# Minibinder substitutions against a DinB-like protein

The target was a DinB-like domain-containing protein from Bacillaceae.

Target sequence: MWRENVKTIRNELIDSFHEAREDELNEKPASGGWSIAQVVLHLAGAETRFMELALRSATETMEKGEKVDLTVFDDPGHKMIAPIDPPDEHRTFDELIESLHASRQLTERLESSYTSEELEQKTMDHHRFGIMPIEQVFELLGRHEKRHIRQTHRIKEQITRP

Starting binder: QEPLDPKLARKAKAELQKHYKILFKKGNLSEEAQKLFKAADKKSLKLEDVKTNKDLKKIYKEAKSIFEKAIKAAQ

Predicted starting complex, target first:
Amino acid sequence: MWRENVKTIRNELIDSFHEAREDELNEKPASGGWSIAQVVLHLAGAETRFMELALRSATETMEKGEKVDLTVFDDPGHKMIAPIDPPDEHRTFDELIESLHASRQLTERLESSYTSEELEQKTMDHHRFGIMPIEQVFELLGRHEKRHIRQTHRIKEQITRP
Amino acid sequence: QEPLDPKLARKAKAELQKHYKILFKKGNLSEEAQKLFKAADKKSLKLEDVKTNKDLKKIYKEAKSIFEKAIKAAQ
Repeated sequence: MWRENVKTIRNELIDSFHEAREDELNEKPASGGWSIAQVVLHLAGAETRFMELALRSATETMEKGEKVDLTVFDDPGHKMIAPIDPPDEHRTFDELIESLHASRQLTERLESSYTSEELEQKTMDHHRFGIMPIEQVFELLGRHEKRHIRQTHRIKEQITRP
Repeated sequence: QEPLDPKLARKAKAELQKHYKILFKKGNLSEEAQKLFKAADKKSLKLEDVKTNKDLKKIYKEAKSIFEKAIKAAQ
């Protein structure tokens, strides 16, 4: 289930950058785009926004809704543009971990406050995907993070080339 | 200031979500269209935090205008 999958995926994310040197964490690839640190900060920011929406919606609505198809995150042919650029100031490994832990506290609060059944019977209105069961926020988080783990591997390949 | 009407907010979000889907399905957007798409999406994201009908209408108008420019720039 996605509540467990997001924990495994978070470990995969941390594994993807835990051995990087601090300069490598902050190096932007020559092709352009984000550094590893920027990807991680984007993920922490996205988790925060997903979970703030879910937590707020859980207290405000009792309406049921249809599941939305989130498998678009798995398709590399679909480009998804982040609406907000992450900060590009230098970050240490510990600062990145602190950011991820801070956003994860919201996820843990949602998980501990509501059962899956309760969140299946409540909805949130995501600005891109529309109305969905709040429980799907864990799928949204997991798929979004998996997509960006692939990006961290691509960045590593670009910055380690001779 | 009128407090936010949930039905009006849902309608505004639904209309902007339609514009988002048009651009998303096109793919291979020019640099100009990509910048406009990002700006429109950023503006539409503010609808999640809006508290009044006045702000809802303002944000909706601005986001819709940018989406329309992005669609035009996309071809």

All structures and effects described here were computed, not measured by experiment.

## Binder helix 1 and the target's 125–131 segment

Round 1 made the binder substitution Q17R, which scored above the starting design. On helix 1, Q17 had hydrogen-bonded to target D125 and the backbone of H126 while resting against H127. Arginine kept the backbone bond and the H127 contact, formed a salt bridge with D125, and reached target R128 and G130. A longer, positively charged side chain probably suited both the acidic partner and the distance to its neighbors. This design became the parent.

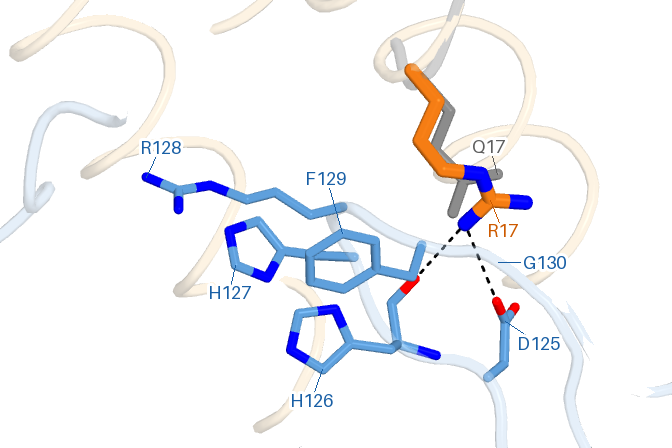
Q17R beside target D125 through G130, with the old side chain gray, the new one orange and target residues blue. Throughout, dashed lines are the polar contacts of just the one model drawn; the description keeps to bonds found in a majority of the models.

Round 2 combined K13M, S44A and D49S, and ranked far lower than the parent. Binder K13 had hydrogen-bonded to the backbone of target D125, while S44 and D49, on helix 2, only grazed target H127 and R56, respectively. The variant could not be placed reliably on the target, and those modest contacts did little to explain so large a drop.

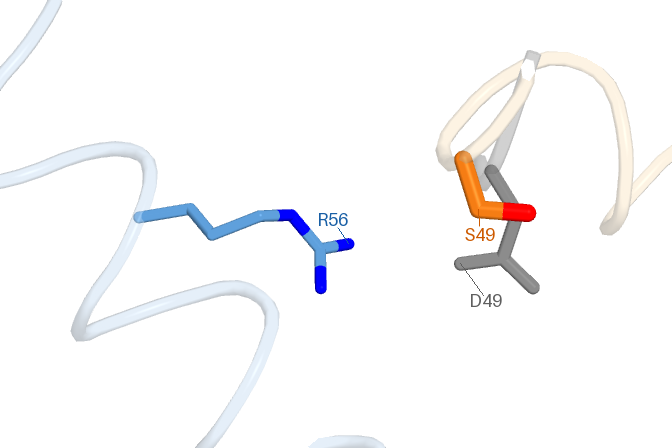
D49S near target R56, with the variant laid onto the parent's pose.

In round 3, R17K, Q34M and K42V together were computed to be strongly unfavorable. On helix 2, Q34 had brushed target I81 and K42 had lain against target P83. No dependable complex emerged to show new contacts. Lysine preserved the charge at binder position 17 but lacked arginine's reach and broad hydrogen-bonding group, a possible cost that could not be separated from the other two changes.

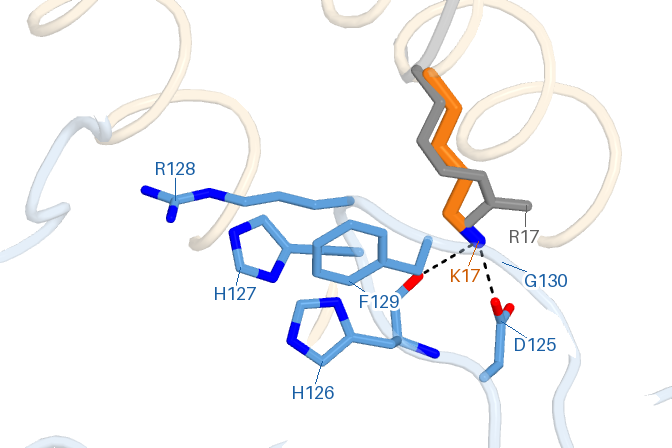
R17K beside the target segment from D125 to G130.

Round 4 tried R17M, F24L and Y60F, which scored far below the parent. Methionine could not reproduce the salt bridge to target D125, and leucine removed the helix 1 ring that had met target V72, H78 and M80. Binder Y60, on helix 3, had no lasting contact with the target. Either interface change might have hurt, but the variant's placement was too uncertain to tell.

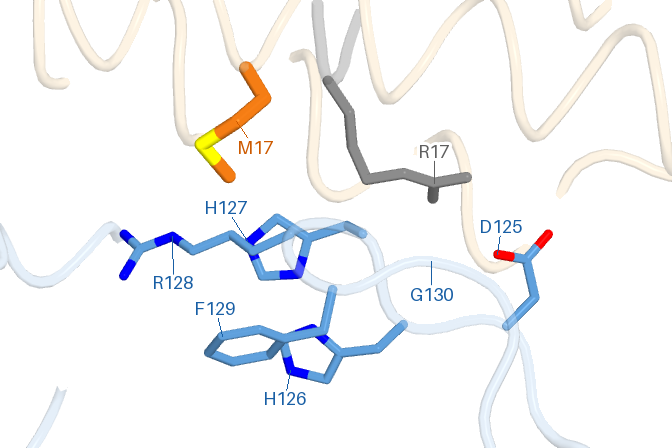
R17M with target D125, H126, H127 and R128.

## Both binder helices around target H127 and R128

Round 5 introduced R10K, F24I, D41K and L45Y, and the design ranked much lower. In the parent, binder R10 paired with target E63, and binder L45 sat against target R49, I84 and H127. Binder D41, on helix 2, hydrogen-bonded to target H127 and formed a salt bridge with R128. Reversing that charge plausibly introduced repulsion, although with four substitutions and no trustworthy pose the cause stayed open.

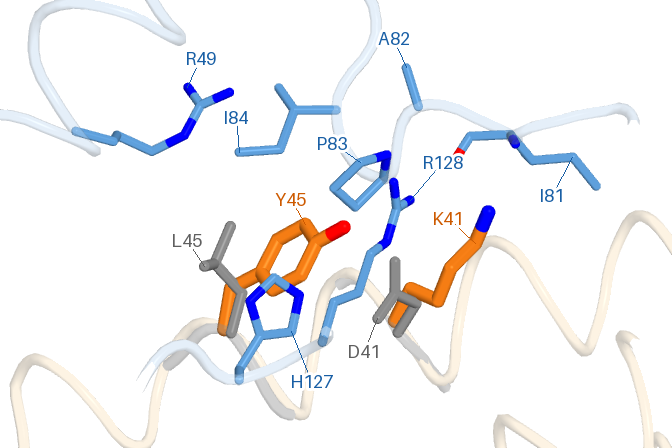
L45Y and D41K overlaid on the parent's pose, near target R49, P83, I84, H127 and R128.

The round 6 set, K13Y, Y20F and F24L, was computed to be highly unfavorable. All three lay on helix 1. Y20 had both leaned on and hydrogen-bonded to target R128, and phenylalanine lacked its hydroxyl. The set also replaced the lysine beside target D125 and the ring beside target H78. No convincing arrangement was predicted, so none of these changes could be singled out.

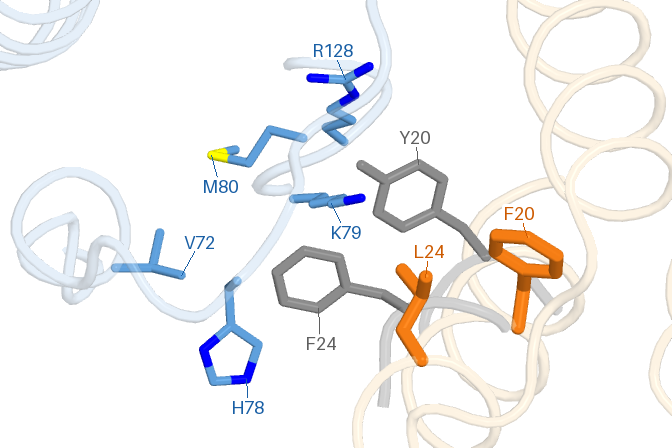
F24L and Y20F superimposed on the parent's pose, with target V72, H78, M80 and R128.

With K38Y, D41Y and E48N, round 7 scored far below the parent. Along helix 2, K38 had formed a salt bridge with target D85 and D41 another with target R128, while E48 had hydrogen-bonded to the backbone of target H127. The variant found no well-defined position. Exchanging complementary charges for bulky neutral rings was a reasonable suspect, though the shorter side chain at 48 might also have mattered.

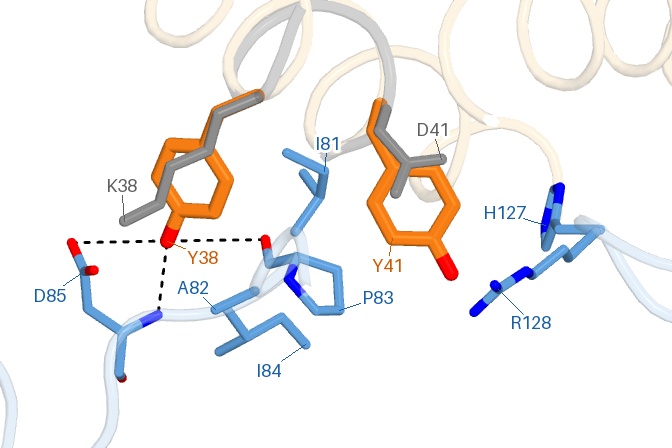
K38Y and D41Y beside target I81 through D85, H127 and R128.

Round 8 brought together K13M, F37L, S44A and D49S, and ranked higher than the parent. Binder M13 gave up lysine's hydrogen bond to the target backbone and instead lay against target D125 and H127. On helix 2, L37, A44 and S49 only skimmed target I81, H127 and R56, respectively, as their predecessors had. Elsewhere, binder R10 gained a hydrogen bond to target T123, and binder E48 came against target L53.

This variant differed from round 2 only by F37L, so that substitution made the difference in this background. Its light contact with the target did not explain why; perhaps the smaller leucine let the binder's helices settle differently. All four substitutions were carried forward.

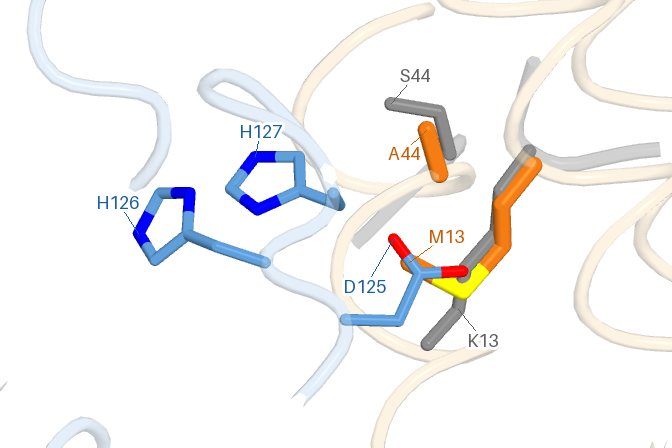
K13M and S44A beside target D125, H126 and H127.

## Binder helix 2 and the target's 79–85 loop

Round 9 tested K42F alone, and it scored below the parent. The lysine had rested on target P83, whereas the phenylalanine met target I84 instead. Binder A44 gained contact with target H127, but binder Y20 lost its hydrogen bond to target R128. A ring seemed chemically suited to this nonpolar stretch of loop, yet here its new contact apparently did not repay the losses.

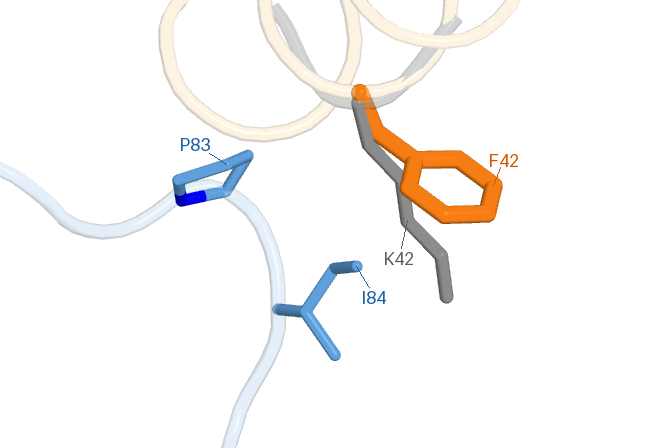
K42F next to target P83 and I84.

In round 10, the combination of H19F, K42F and L45F was computed to be unfavorable. Binder F42 again traded target P83 for I84. F45 kept leucine's contacts with target R49 and H127 but lost I84, and binder R10 lost its hydrogen bond to target T123. Position 19, on helix 1, had no persistent target contact with either side chain. The larger helix 2 residues seemed to redistribute the packing without extending it.

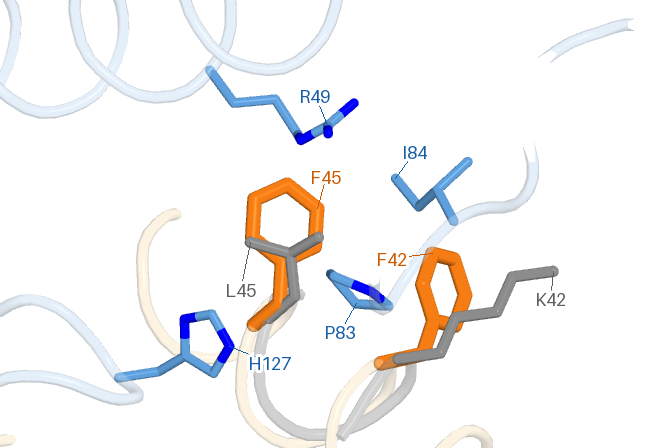
L45F and K42F among target R49, P83, I84 and H127.

Round 11 made F24V, K38G and E48D, and ranked far lower. Binder E48 had touched target L53, hydrogen-bonded to both the side chain and backbone of target H127, and used its own backbone to bond to target R56. Aspartate kept the charge but may have been too short for that network. Glycine removed the side chain paired with target D85 and could have loosened helix 2, while valine replaced the ring against target H78. These remained inferences, since the modelled complex was unreliable.

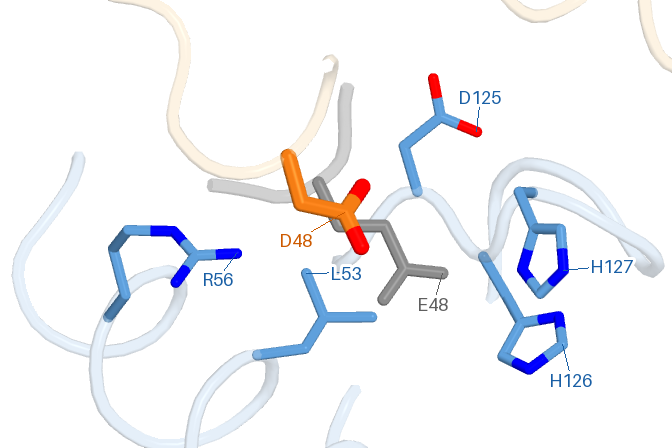
E48D with target L53, R56 and D125 through H127.

K38I, L45Y and E48K followed in round 12 and scored far below the parent. Isoleucine could not pair with target D85, tyrosine added bulk and a hydroxyl where leucine had met target R49 and I84, and lysine put a positive charge near target R56. Any of these could have disrupted the fit, but the prediction did not settle on a pose that would show it.

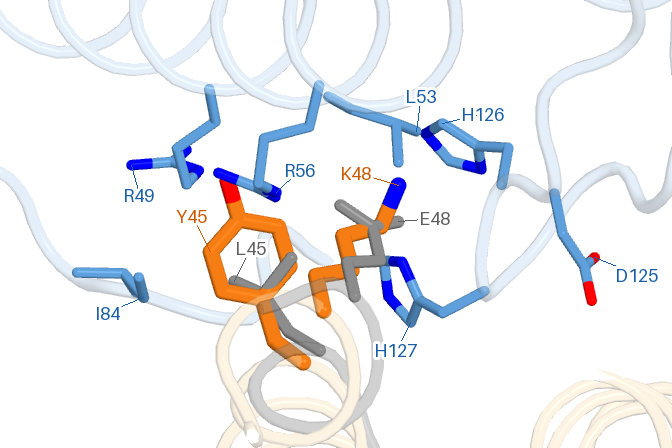
E48K and L45Y laid onto the parent's pose, near target R49, L53, R56, I84 and H127.

Round 13 combined Q34E, K42F and L45F, and was computed to be favorable. Binder position 34 exchanged packing against target I81 for a salt bridge with target K79. F42 now covered both target P83 and I84, and F45 met target R49, P83 and H127. Nearby, binder L37 closed onto target I81, while binder K38 left I81 and hydrogen-bonded to the backbone of target A82. On helix 1, F24 shifted from target H78 to R128, and Y20 lost its hydrogen bond to that arginine.

The same two phenylalanines had appeared in round 10. The new salt bridge might have helped seat them around the target proline, but this variant also kept binder H19, so Q34E could not take sole credit. All three substitutions entered the parent.

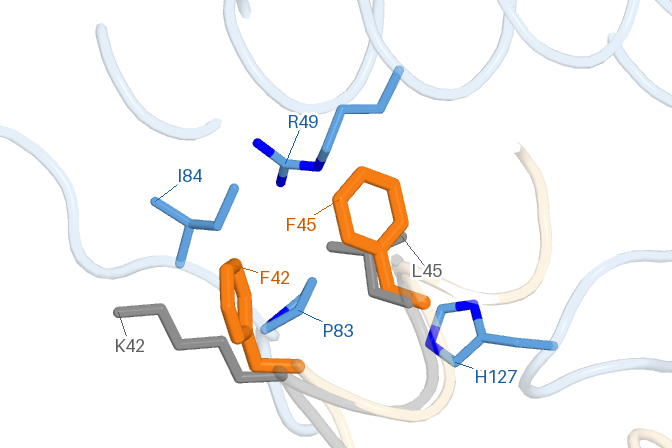
L45F and K42F with target R49, P83, I84 and H127.

## Binder helix 1 and the adjoining loop

Round 14 introduced M13L, Y20N, L29W and S49E, which together ranked far lower than the parent. Binder M13 had lain against target D125 and H127, and Y20 against target I81 and R128. L29, in a binder loop, had no stable target contact, and binder S49 scarcely reached target R56. Losing the broad tyrosine ring was one plausible cost, but without a credible pose the new contacts were unknown.

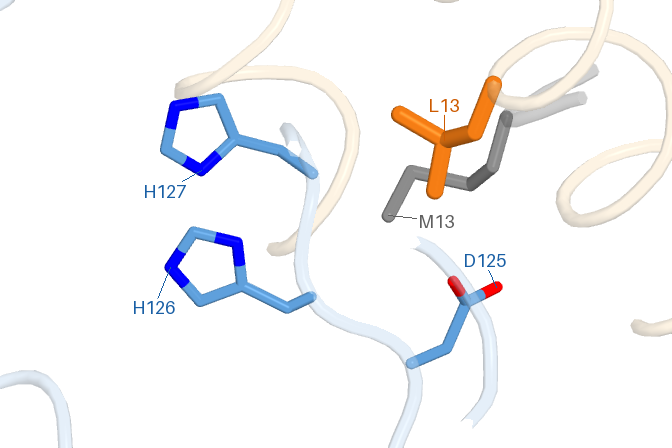
M13L beside target D125, H126 and H127.

In round 15, M13K, R17I, L29N and F45M scored far below the parent. Binder I17 still touched target H127 and R128 but lost the D125 salt bridge, the H126 backbone bond and the G130 contact. Binder K13 retained only target D125, M45 exchanged target P83 for I84, and N29 made no steady contact. Binder Y20 regained its hydrogen bond to target R128 and F24 returned to target V72 and H78, while binder L37 and K38 lost their hold on target I81 and A82. Removing arginine's polar interactions was a likely contributor, consistent with round 1, though it was not isolated here.

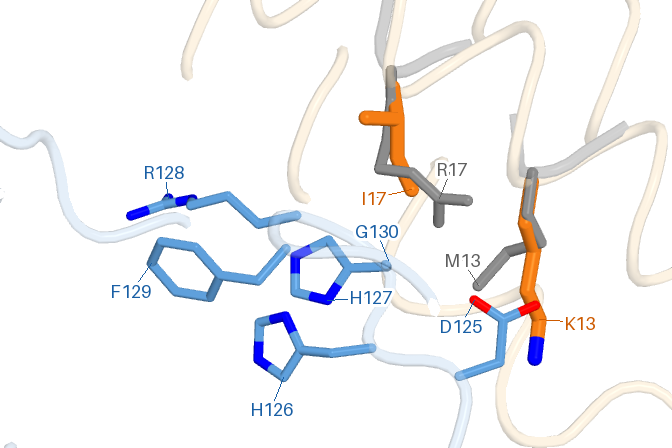
R17I and M13K along target D125 through G130.

Round 16 made the single substitution H19F, which was computed to be strongly unfavorable. Neither histidine nor phenylalanine held a contact with the target. Elsewhere, binder F24, K38 and D41 lost contacts with target R128, A82 and I81, respectively, while binder Y20, F24 and E34 gained interactions with target R128, H78 and I81. Direct contacts did not explain the drop; an indirect effect on the arrangement of the helices was possible. The result suggested that H19F might also have burdened round 10.

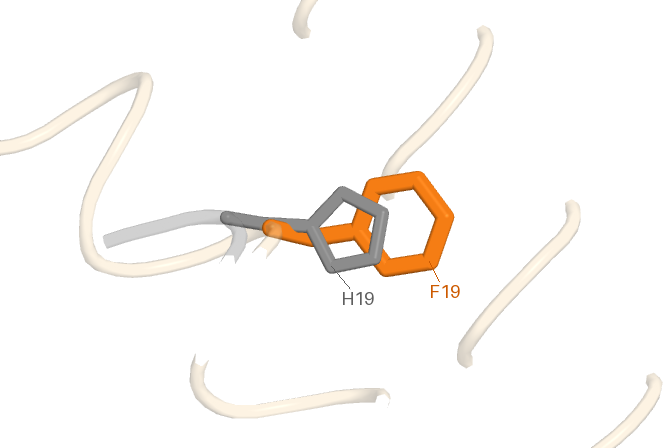
H19F on the binder, with no target residue close enough to be drawn.

## The interface as a whole

The round 13 design was the best overall, ranking far higher than the start with a confidently predicted interface. It carried K13M, Q17R, Q34E, F37L, K42F, S44A, L45F and D49S.

Final binder: QEPLDPKLARKAMAELRKHYKILFKKGNLSEEAEKLLKAADFKAFKLESVKTNKDLKKIYKEAKSIFEKAIKAAQ

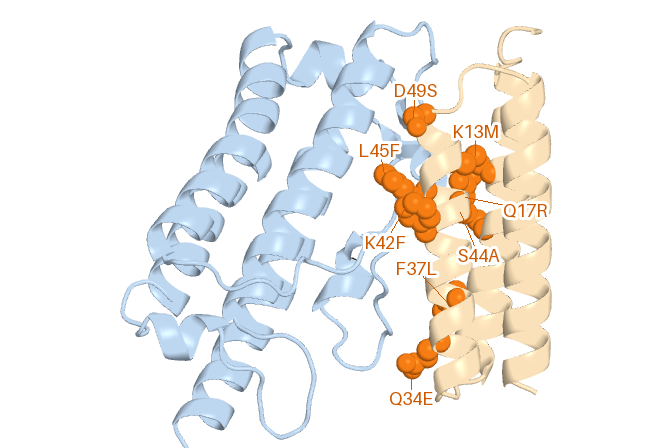
The final complex, with the target pale blue, the binder pale orange and side chains that differ from the start as orange spheres.

The predictions favored a binder that engaged both the target's 125–131 segment and its 79–85 loop. At the first, the clearest preference was arginine at binder position 17, pairing with target D125 and bonding to the H126 backbone. The best design also surrounded target H127 with methionine at 13, a small residue at 44 and hydrogen-bonding acids at 41 and 48, and laid aromatic rings at 20 and 24 against target R128. Those positions were only varied in groups, so their individual requirements were less certain.

Along the target loop, the predictions favored nonpolar packing flanked by complementary charges: binder L37 against target I81, binder F42 and F45 around target P83, binder E34 facing target K79, and binder K38 facing target D85. The two rings were favorable only in the design that also had E34 and H19, and K42F alone ranked lower.

The changes to avoid, on these predictions, were phenylalanine at binder position 19 and combinations that replaced R17, removed or reversed the charges at 38, 41 or 48, or took away the rings at 20 or 24.